# Changing a minibinder against an HNH endonuclease

The target is an HNH endonuclease from Enterobacterales.

Target sequence: MRDVFRGQSGDNMNLTKRKREALREQFRGRCAFCGSKLPAREWHAEFIGEEYIQGGIAPVCKECRTAKGNASPEAFRALLAEQVERARRHSANFRTAERFGLCRVKAEPVVFWFENCASSPAVSSAPTLITSQNTASAA

Starting binder sequence: DLEEFRDIRRFFIILYIIIKNPNFPINIEIKPENRKLLLRLFYEDFQRYYRRAGSSGEVEEEARMPRRLYRDFMQ

This is the structural model for those sequences.
């Protein structure tokens, strides 16, 4: 009964207004995946699994929801990595843009914003949020 | 063909996301001054692959979002 979220199926959760606001605040008002600021109302509370987030629920912006669909976080990471490779393979415009330095393909794996949120959402204020600068490198 | 159309479509959507949020978690870097040009180039690719994918309800439905995103961006 206290674990009602474990019993709910699907990716998109219907939360009370209070629980939606608490979830939003838990993630500093940002999308769990891209880290963009969430609008007041148009975002999704998604169950992504307790192995990723305490409680298993994360806020997801409209764009990330569209790109991710109902994929797991690991499937989404794999999809993002594959999409760049496939676009490069299929598109001469991509390869030309790359040659001219308009874009650069990085070797590093995709890292989601919630994975860089070193402070647990359950802890008061993230250490990286004490200042106006979020220096994720090195720390 | 249909797989290529979907790959280009999805990448176009990702480019749109990168433009809206430079911190978007993807292994491609784009300087701010090049974002508009790249989105236009990839919209041209999307249109090319849309025409090559053939006419079907599926293709037409999947084409709606990239068109809307591009129109909204160019506003």
């Amino acid at each position: 009964m206290r674990d009602v979220f474990r019993g709910q199926s699907g990716d998109n959760m219907n939360l009370t207004k209070r629980k939606r606001e608490a979830l939003r605040e838990q993630f500093r008002g940002r999308c769990a995946f891209c880290g963009s600021k969430l609008p007041a109302r148009e975002w999704h509370a998604e169950f992504i699994g307790e192995e990723y987030i305490q409680g298993g629920i994360a806020p997801v912006c409209k764009e990330c929801r569209t790109a991710k669909g109902n994929a797991s976080p690991e499937a989404f990471r794999a999809l993002l990595a594959e999409q760049v490779e496939r676009a490069r393979r299929h598109s001469a415009n991509f390869r030309t843009a790359e040659r001219f330095g308009l874009c650069r393909v990085k070797a590093e794996p995709v890292v989601f914003w919630f994975e860089n949120c070193a402070s647990s959402p359950a802890v008061s204020s993230a250490p990286t949020l004490i200042t106006s600068q979020n220096t994720a490198s090195a720390a | 063909d249909l797989e290529e159309f979907r790959d280009i479509r999805r990448f176009f959507i990702i480019l749109y996301i990168i433009i809206k949020n430079p911190n978007f978690p993807i292994n491609i870097e784009i300087k701010p001054e090049n974002r508009k040009l790249l989105l236009r180039l990839f919209y041209e690719d999307f249109q090319r692959y849309y025409r090559r994918a053939g006419s079907s309800g599926e293709v037409e439905e999947e084409a709606r979002m990239p068109r809307r995103l591009y129109r909204d961006f160019m506003q």

All structures and binding effects described here are computed predictions, not experimental measurements.

## I14→V + I26→L

Binder I14, in helix 1, rests on target Q83, and loop residue I26 on target V84. What do two conservative changes do?

The design comes out about level in the prediction, so the starting design stays. V14 has no lasting contact, while L26 reaches target L80 as well as V84. A loss and a gain may be cancelling.

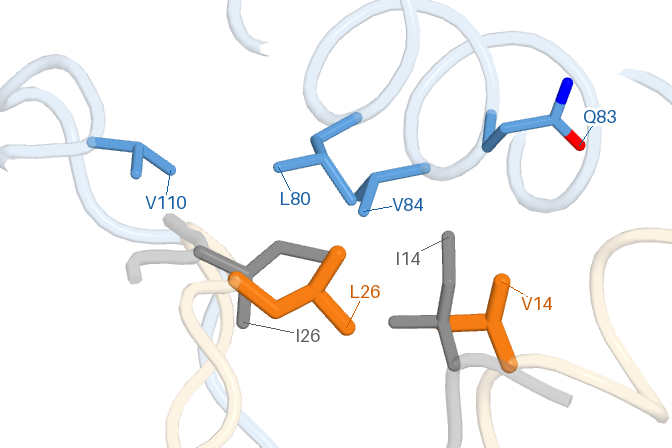
I26→L and I14→V near target L80, Q83 and V84, with old side chains in gray, new ones in orange and target residues in blue. Only one of the repeated predictions is pictured each time, with dashes for its possible hydrogen bonds; the text counts only contacts that most of the models share.

## L38→W + Y49→H

In helix 2, binder L38 touches target L102, and Y49 hydrogen-bonds to the backbone of target H90. How do new ring side chains fare here?

They come out behind in the prediction. W38 trades L102 for target F94, A97 and C103, while the shorter H49 loses the hydrogen bond. Either the added bulk or the missing bond could be responsible.

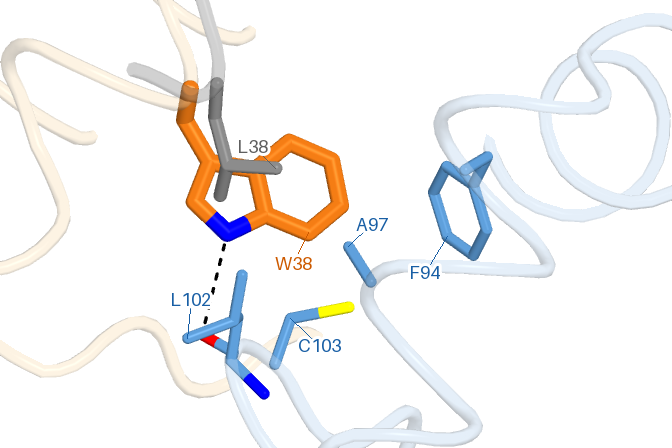
L38→W with target F94, A97, L102 and C103.

## I17→L + I28→L

Binder I17, in helix 1, lies against target E63, and loop residue I28 against target F94 and C103. Does moving the branch point of each side chain matter?

The pair comes out ahead in the prediction and becomes the best design so far. L17 keeps E63, and L28 adds target V105 to its earlier partners. Leucine may fit this hydrophobic patch better, though the step does not separate the two changes.

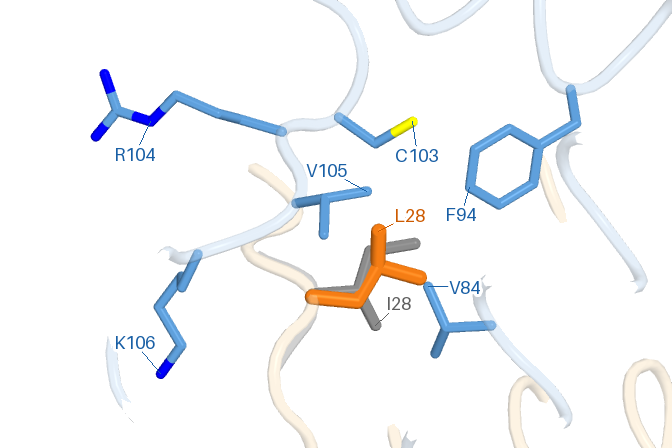
I28→L with target F94, C103 and V105.

## P25→G + Y43→F

Binder P25, in the loop, sits against target F33, C34 and F112, while Y43 in helix 2 has no regular target partner. What follows from removing the proline ring and the tyrosine hydroxyl?

In the prediction, this step comes out behind the best design so far. Neither new residue holds a contact. Glycine probably costs both hydrophobic packing and the backbone restraint that proline supplies.

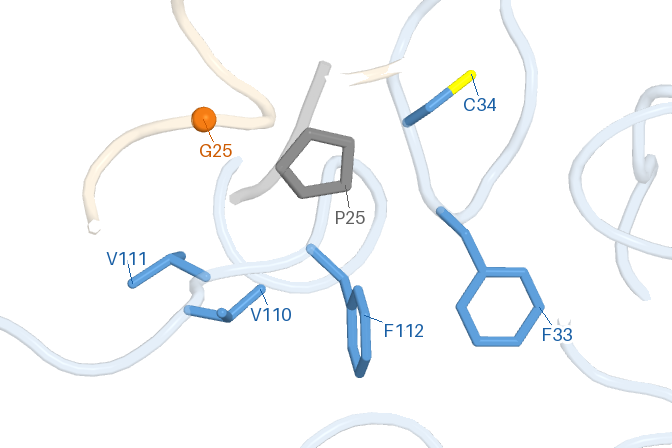
P25→G with target F33, C34 and F112.

## L38→V + M65→L

Binder L38 leans on target L102, and M65 in helix 3 has no persistent contact. Can other hydrophobic residues stand in?

The design comes out behind in the prediction. V38 still meets L102 and L65 stays clear, but binder D7 loses its hydrogen bond to target H90. Valine's weaker preference for helices may contribute; the local contacts explain little.

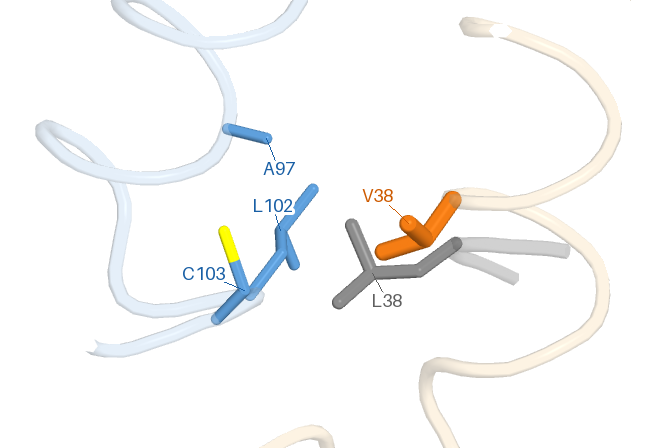
L38→V with target A97, L102 and C103.

## I26→V + E44→Q

Binder I26 contacts target V84, whereas E44 in helix 2 makes no lasting contact. What happens with one methyl group and one negative charge fewer?

This version comes out ahead in the prediction and is now the best design so far, retaining L17 and L28. V26 only grazes target L80, V84, K106 and V110, and Q44 has no regular partner. Elsewhere, binder R10, I13 and I14 gain contact with target F5. The benefit may lie in how helix 1 settles, and neither change can be credited alone.

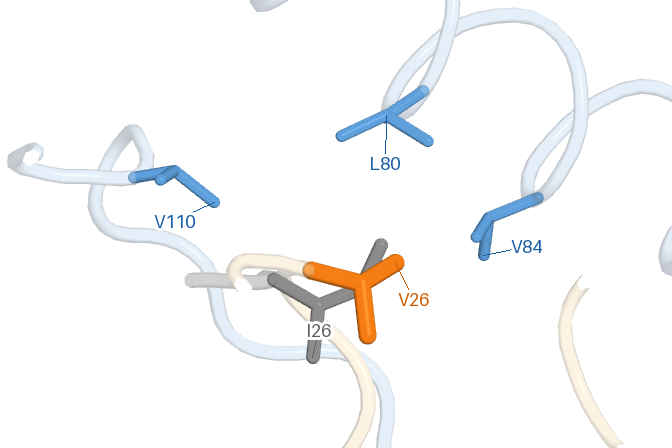
I26→V with target L80, V84 and V110.

## F11→Y + M65→A

Binder F11, in helix 1, nestles among target V84, A87 and F94, while M65 brushes target F5 and T66. What do an added hydroxyl and a shortened side chain do?

The design comes out far behind in the prediction. The binder shifts, Y11 touches target Q83, V84 and A87 but not F94, and A65 loses contact. Binder D7 also leaves target R86 and H90. A hydroxyl may be poorly accommodated in this nonpolar site.

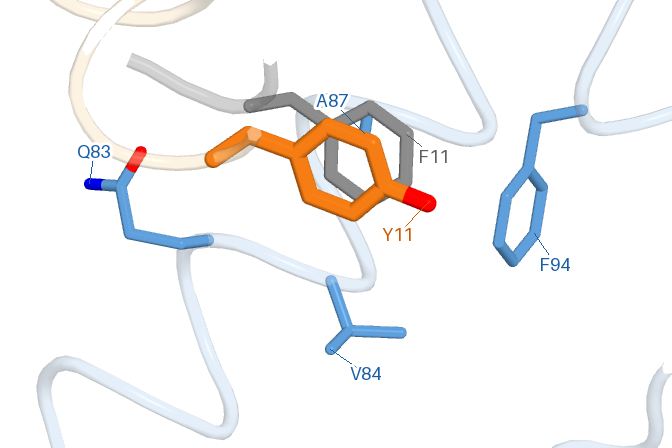
F11→Y with target Q83, V84, A87 and F94.

## P25→G + L37→A

In the best design so far, binder P25 meets target C64, F76 and F112, and L37 in helix 2 skims target L102. Can both be trimmed?

The prediction has this pair coming out far behind. The binder repositions, leaving G25 in faint contact with target P109, V110 and V111, and A37 without a partner. Losing proline's packing and stiffness is again a plausible cause, perhaps compounded by the smaller residue at 37.

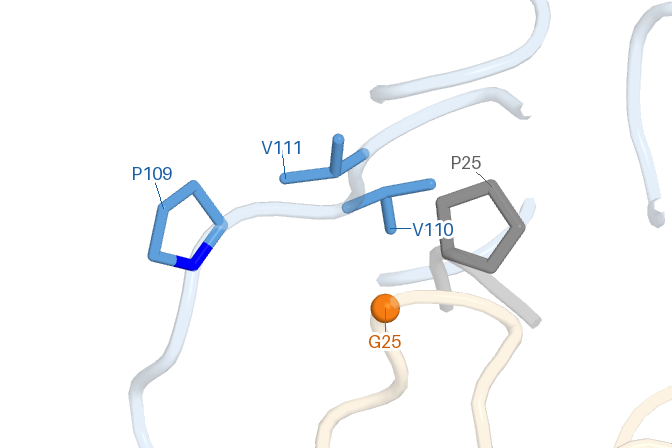
P25→G near target P109, V110 and V111, with the old binder laid onto the new pose.

## P25→G + L69→N

Binder P25 fills its site by target C64, F76 and F112, while L69 in helix 3 has no steady partner. How does glycine fare alongside a new polar residue?

This step comes out behind in the prediction. In a shifted pose, N69 hydrogen-bonds to target E63, but G25 holds no contact. Three different pairings with P25→G have now lost ground, which suggests that the proline matters.

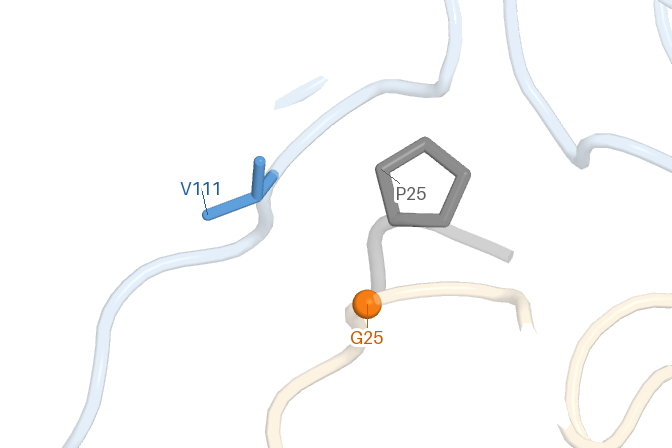
P25→G near target V111, with the old binder laid onto the new pose.

## K31→P + Y43→F

Binder K31, in the loop, only brushes target L102, and Y43 has no regular target contact. What is the effect of changing such peripheral residues?

They come out far behind in the prediction. P31 still brushes L102 and F43 stays clear, while binder N21 loses its hydrogen bond to target S36. Proline may restrict the loop unfavorably, but the contacts at the changed positions do not explain the drop.

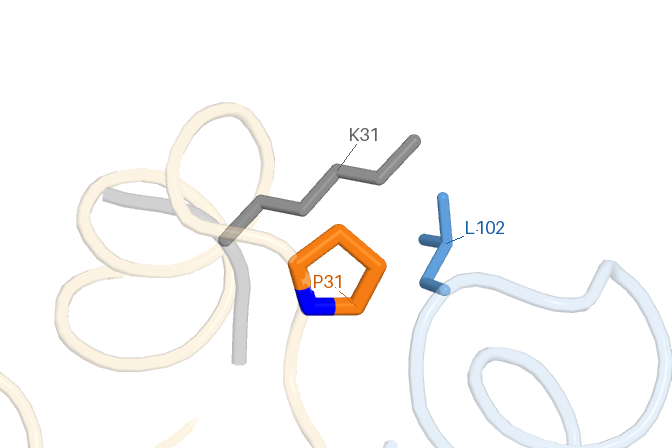
K31→P with target L102.

## L39→A + E62→L

Neither binder L39 in helix 2 nor E62 in helix 3 keeps a contact with the target. Do their identities matter?

The design comes out far behind in the prediction. Both replacements remain off the interface, yet binder D7 and I8 lose target H90. An effect on the binder's own helix packing is possible, though these contacts cannot establish it.

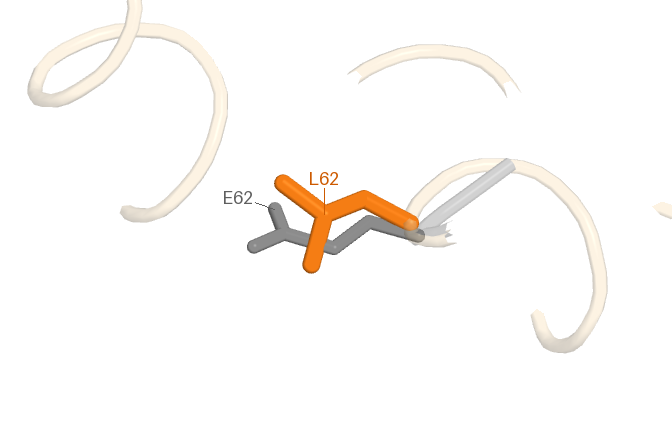
E62→L with the old binder laid onto the new pose and no target residue close enough to draw.

## K31→P + L69→N

Binder K31 lies at the edge of target L102, and L69 has no lasting contact. What do proline and asparagine do together?

In the prediction they come out far behind. P31 grazes target L102 and C103, N69 finds no partner, and binder D7 loses target H90. Both designs with P31 fall steeply, hinting at a backbone problem, though each companion change also appears in another losing pair.

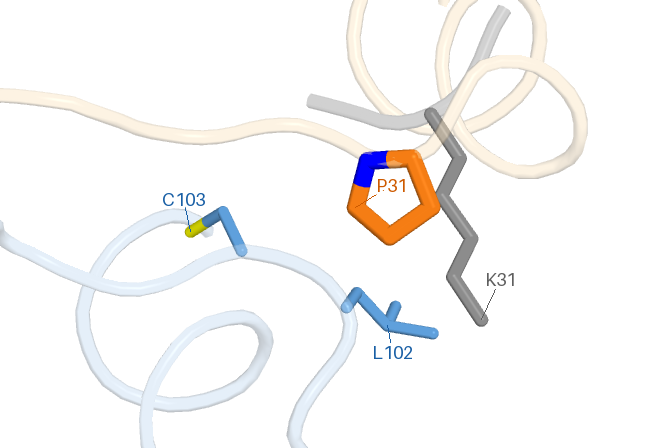
K31→P with target L102 and C103.

## L17→E + L38→E

Binder L17 touches target E63 and T66, and L38 touches target L102. How do acidic side chains fare in their place?

This pair comes out far behind in the prediction. E17 brings a negative charge close to target E63. E38 keeps L102 and hydrogen-bonds to the backbone of target C103. Repulsion at 17 and a charge on a nonpolar patch at 38 probably outweigh that bond.

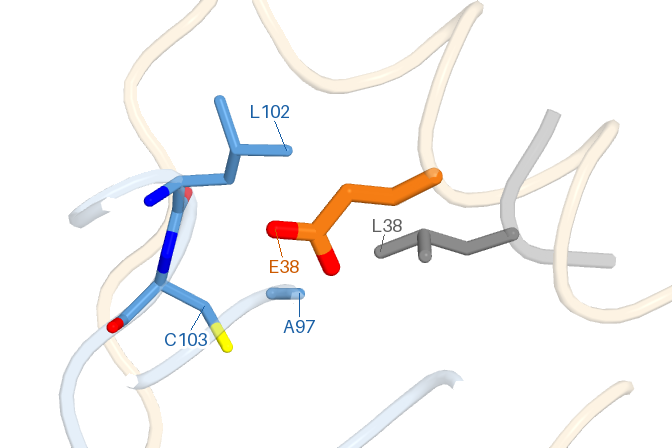
L38→E with target A97, L102 and C103.

## E4→R + R9→E

In helix 1, binder E4 lightly touches target H90, and R9 does the same with target F5. What does exchanging their charges do?

The exchange comes out behind in the prediction. R4 still skims H90, E9 has no partner, and binder I8 and I14 lose target H90 and F5, respectively. The helix may sit differently, but no clear charge clash accounts for the result.

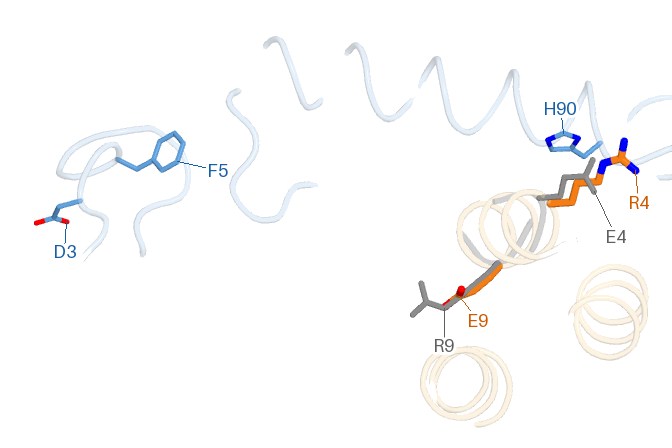
R9→E and E4→R with target D3, F5 and H90.

## F11→A + D45→V

Binder F11 contacts target V84, A87 and F94, and D45 in helix 2 hydrogen-bonds to target S91 and N93. Can small nonpolar residues take over?

They come out far behind in the prediction. The binder moves, with A11 just reaching target Q83 and V45 just reaching S91. Alanine cannot fill the ring's space and valine's side chain cannot hydrogen-bond, so both probably contribute.

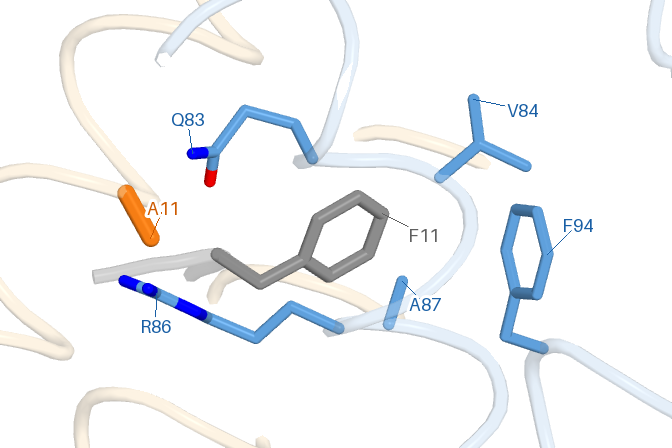
F11→A with target V84, A87 and F94.

## F24→I + M65→W

Binder F24, in the loop, spans target E63, C64, A67 and L80, while M65 grazes target F5 and T66. What if the loop residue shrinks and the helix residue grows?

The design comes out behind in the prediction. W65 rests on T66, but I24 retains only E63. The broad phenyl ring seems to cover this surface in a way isoleucine cannot.

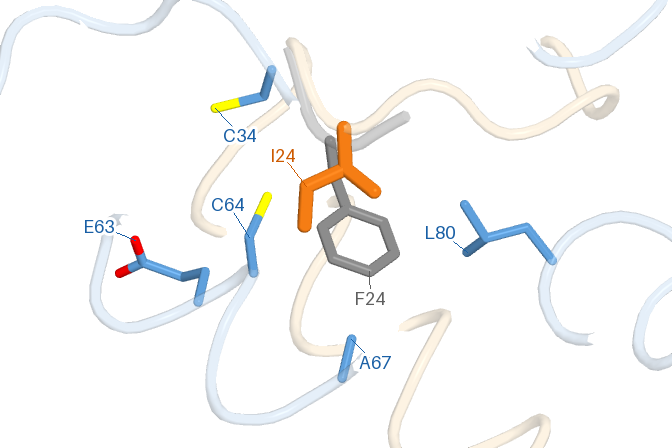
F24→I with target E63, C64, A67 and L80.

## L41→S + F42→Y

In helix 2, binder L41 brushes target N93, and F42 lies against target F94. How does a hydroxyl at each position fare?

The prediction shows this step coming out far behind. S41 touches N93, while Y42 leaves F94 for target A87 and S91. Helix 1 also loses target F5. As at position 11, tyrosine may suit the surroundings of F94 poorly, and serine may also weaken the helix.

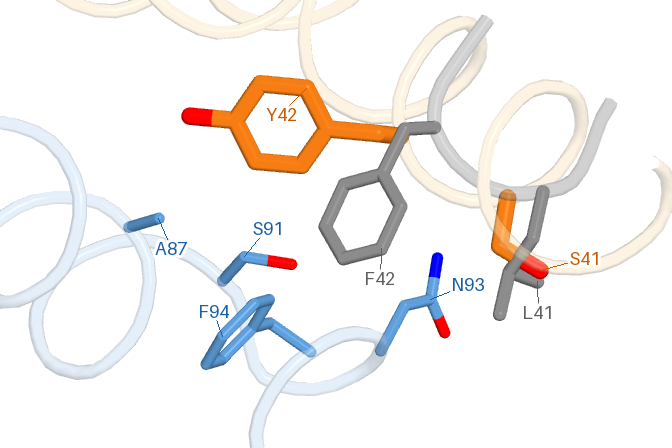
F42→Y and L41→S with target A87, S91, N93 and F94.

## E4→S + F24→R

Binder E4 makes slight contact with target H90, and F24 covers target E63, C64, A67 and L80. What do serine and arginine bring?

The pair comes out far behind in the prediction. The pose changes, S4 has no partner, and R24 lies against target W113 instead of the old site. Despite the acidic target E63, that mostly nonpolar site appears to prefer a phenyl ring, consistent with the isoleucine result.

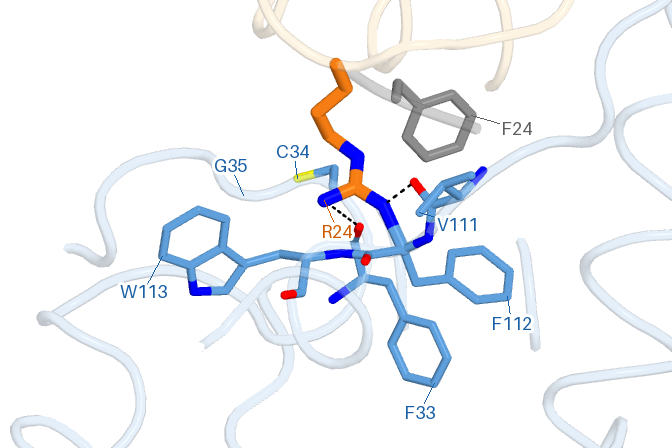
F24→R near target F33, C34, F112 and W113, with the old binder laid onto the new pose.

## I14→K + L37→F

Binder I14 contacts target F5, L80 and Q83, and L37 skims target L102. What happens with a charge at the first and a ring at the second?

This design comes out behind in the prediction. K14 hydrogen-bonds to Q83 and F37 rests against L102, but position 14 gives up F5 and L80. The new contacts apparently do not repay the lost hydrophobic packing.

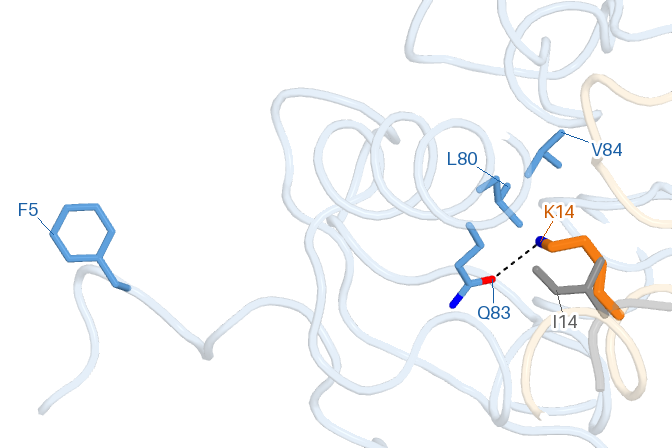
I14→K with target F5, L80, Q83 and V84.

## The resulting design and what the target asks for

The best design overall carries I17→L + I26→V + I28→L + E44→Q. It comes out far ahead of the start in the prediction, with a confidently modelled interface.

Final binder sequence: DLEEFRDIRRFFIILYLIIKNPNFPVNLEIKPENRKLLLRLFYQDFQRYYRRAGSSGEVEEEARMPRRLYRDFMQ

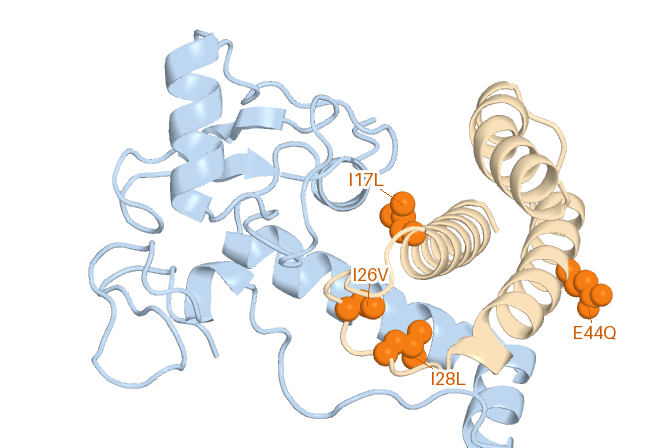
The final complex, with the target in pale blue, the binder in pale orange and side chains that differ from the start as orange spheres.

The predictions favor a hydrophobic core of contacts, although paired changes leave each position's share uncertain. Binder F11 and F42 offer phenyl rings to target F94, and F24 covers target C64, A67 and L80. P25 fits against target F76 and F112, with the small V26 beside it. Aliphatic side chains suit binder position 14 by target F5 and L80, 17 by target E63 and T66, 28 by target C103 and V105, and 38 by target L102.

Polar contacts surround this core in the model. Binder D7 pairs with target R86 and H90, D45 hydrogen-bonds to target S91 and N93, and Y49 to the backbone of target H90. Binder N21 and N23 bond to target S36, while N27 and E29 make backbone hydrogen bonds with target K106 and R104, and E29 adds a salt bridge to R104. Most of these were never changed, so their importance is inferred from the structure.

The predictions disfavor designs with tyrosine at binder 11 or 42, smaller side chains at 11 or 24, glycine at 25, proline at 31, or charges at 14, 17, 24 or 38. They also favor caution with residues off the interface, since changing only those can still set a design far back.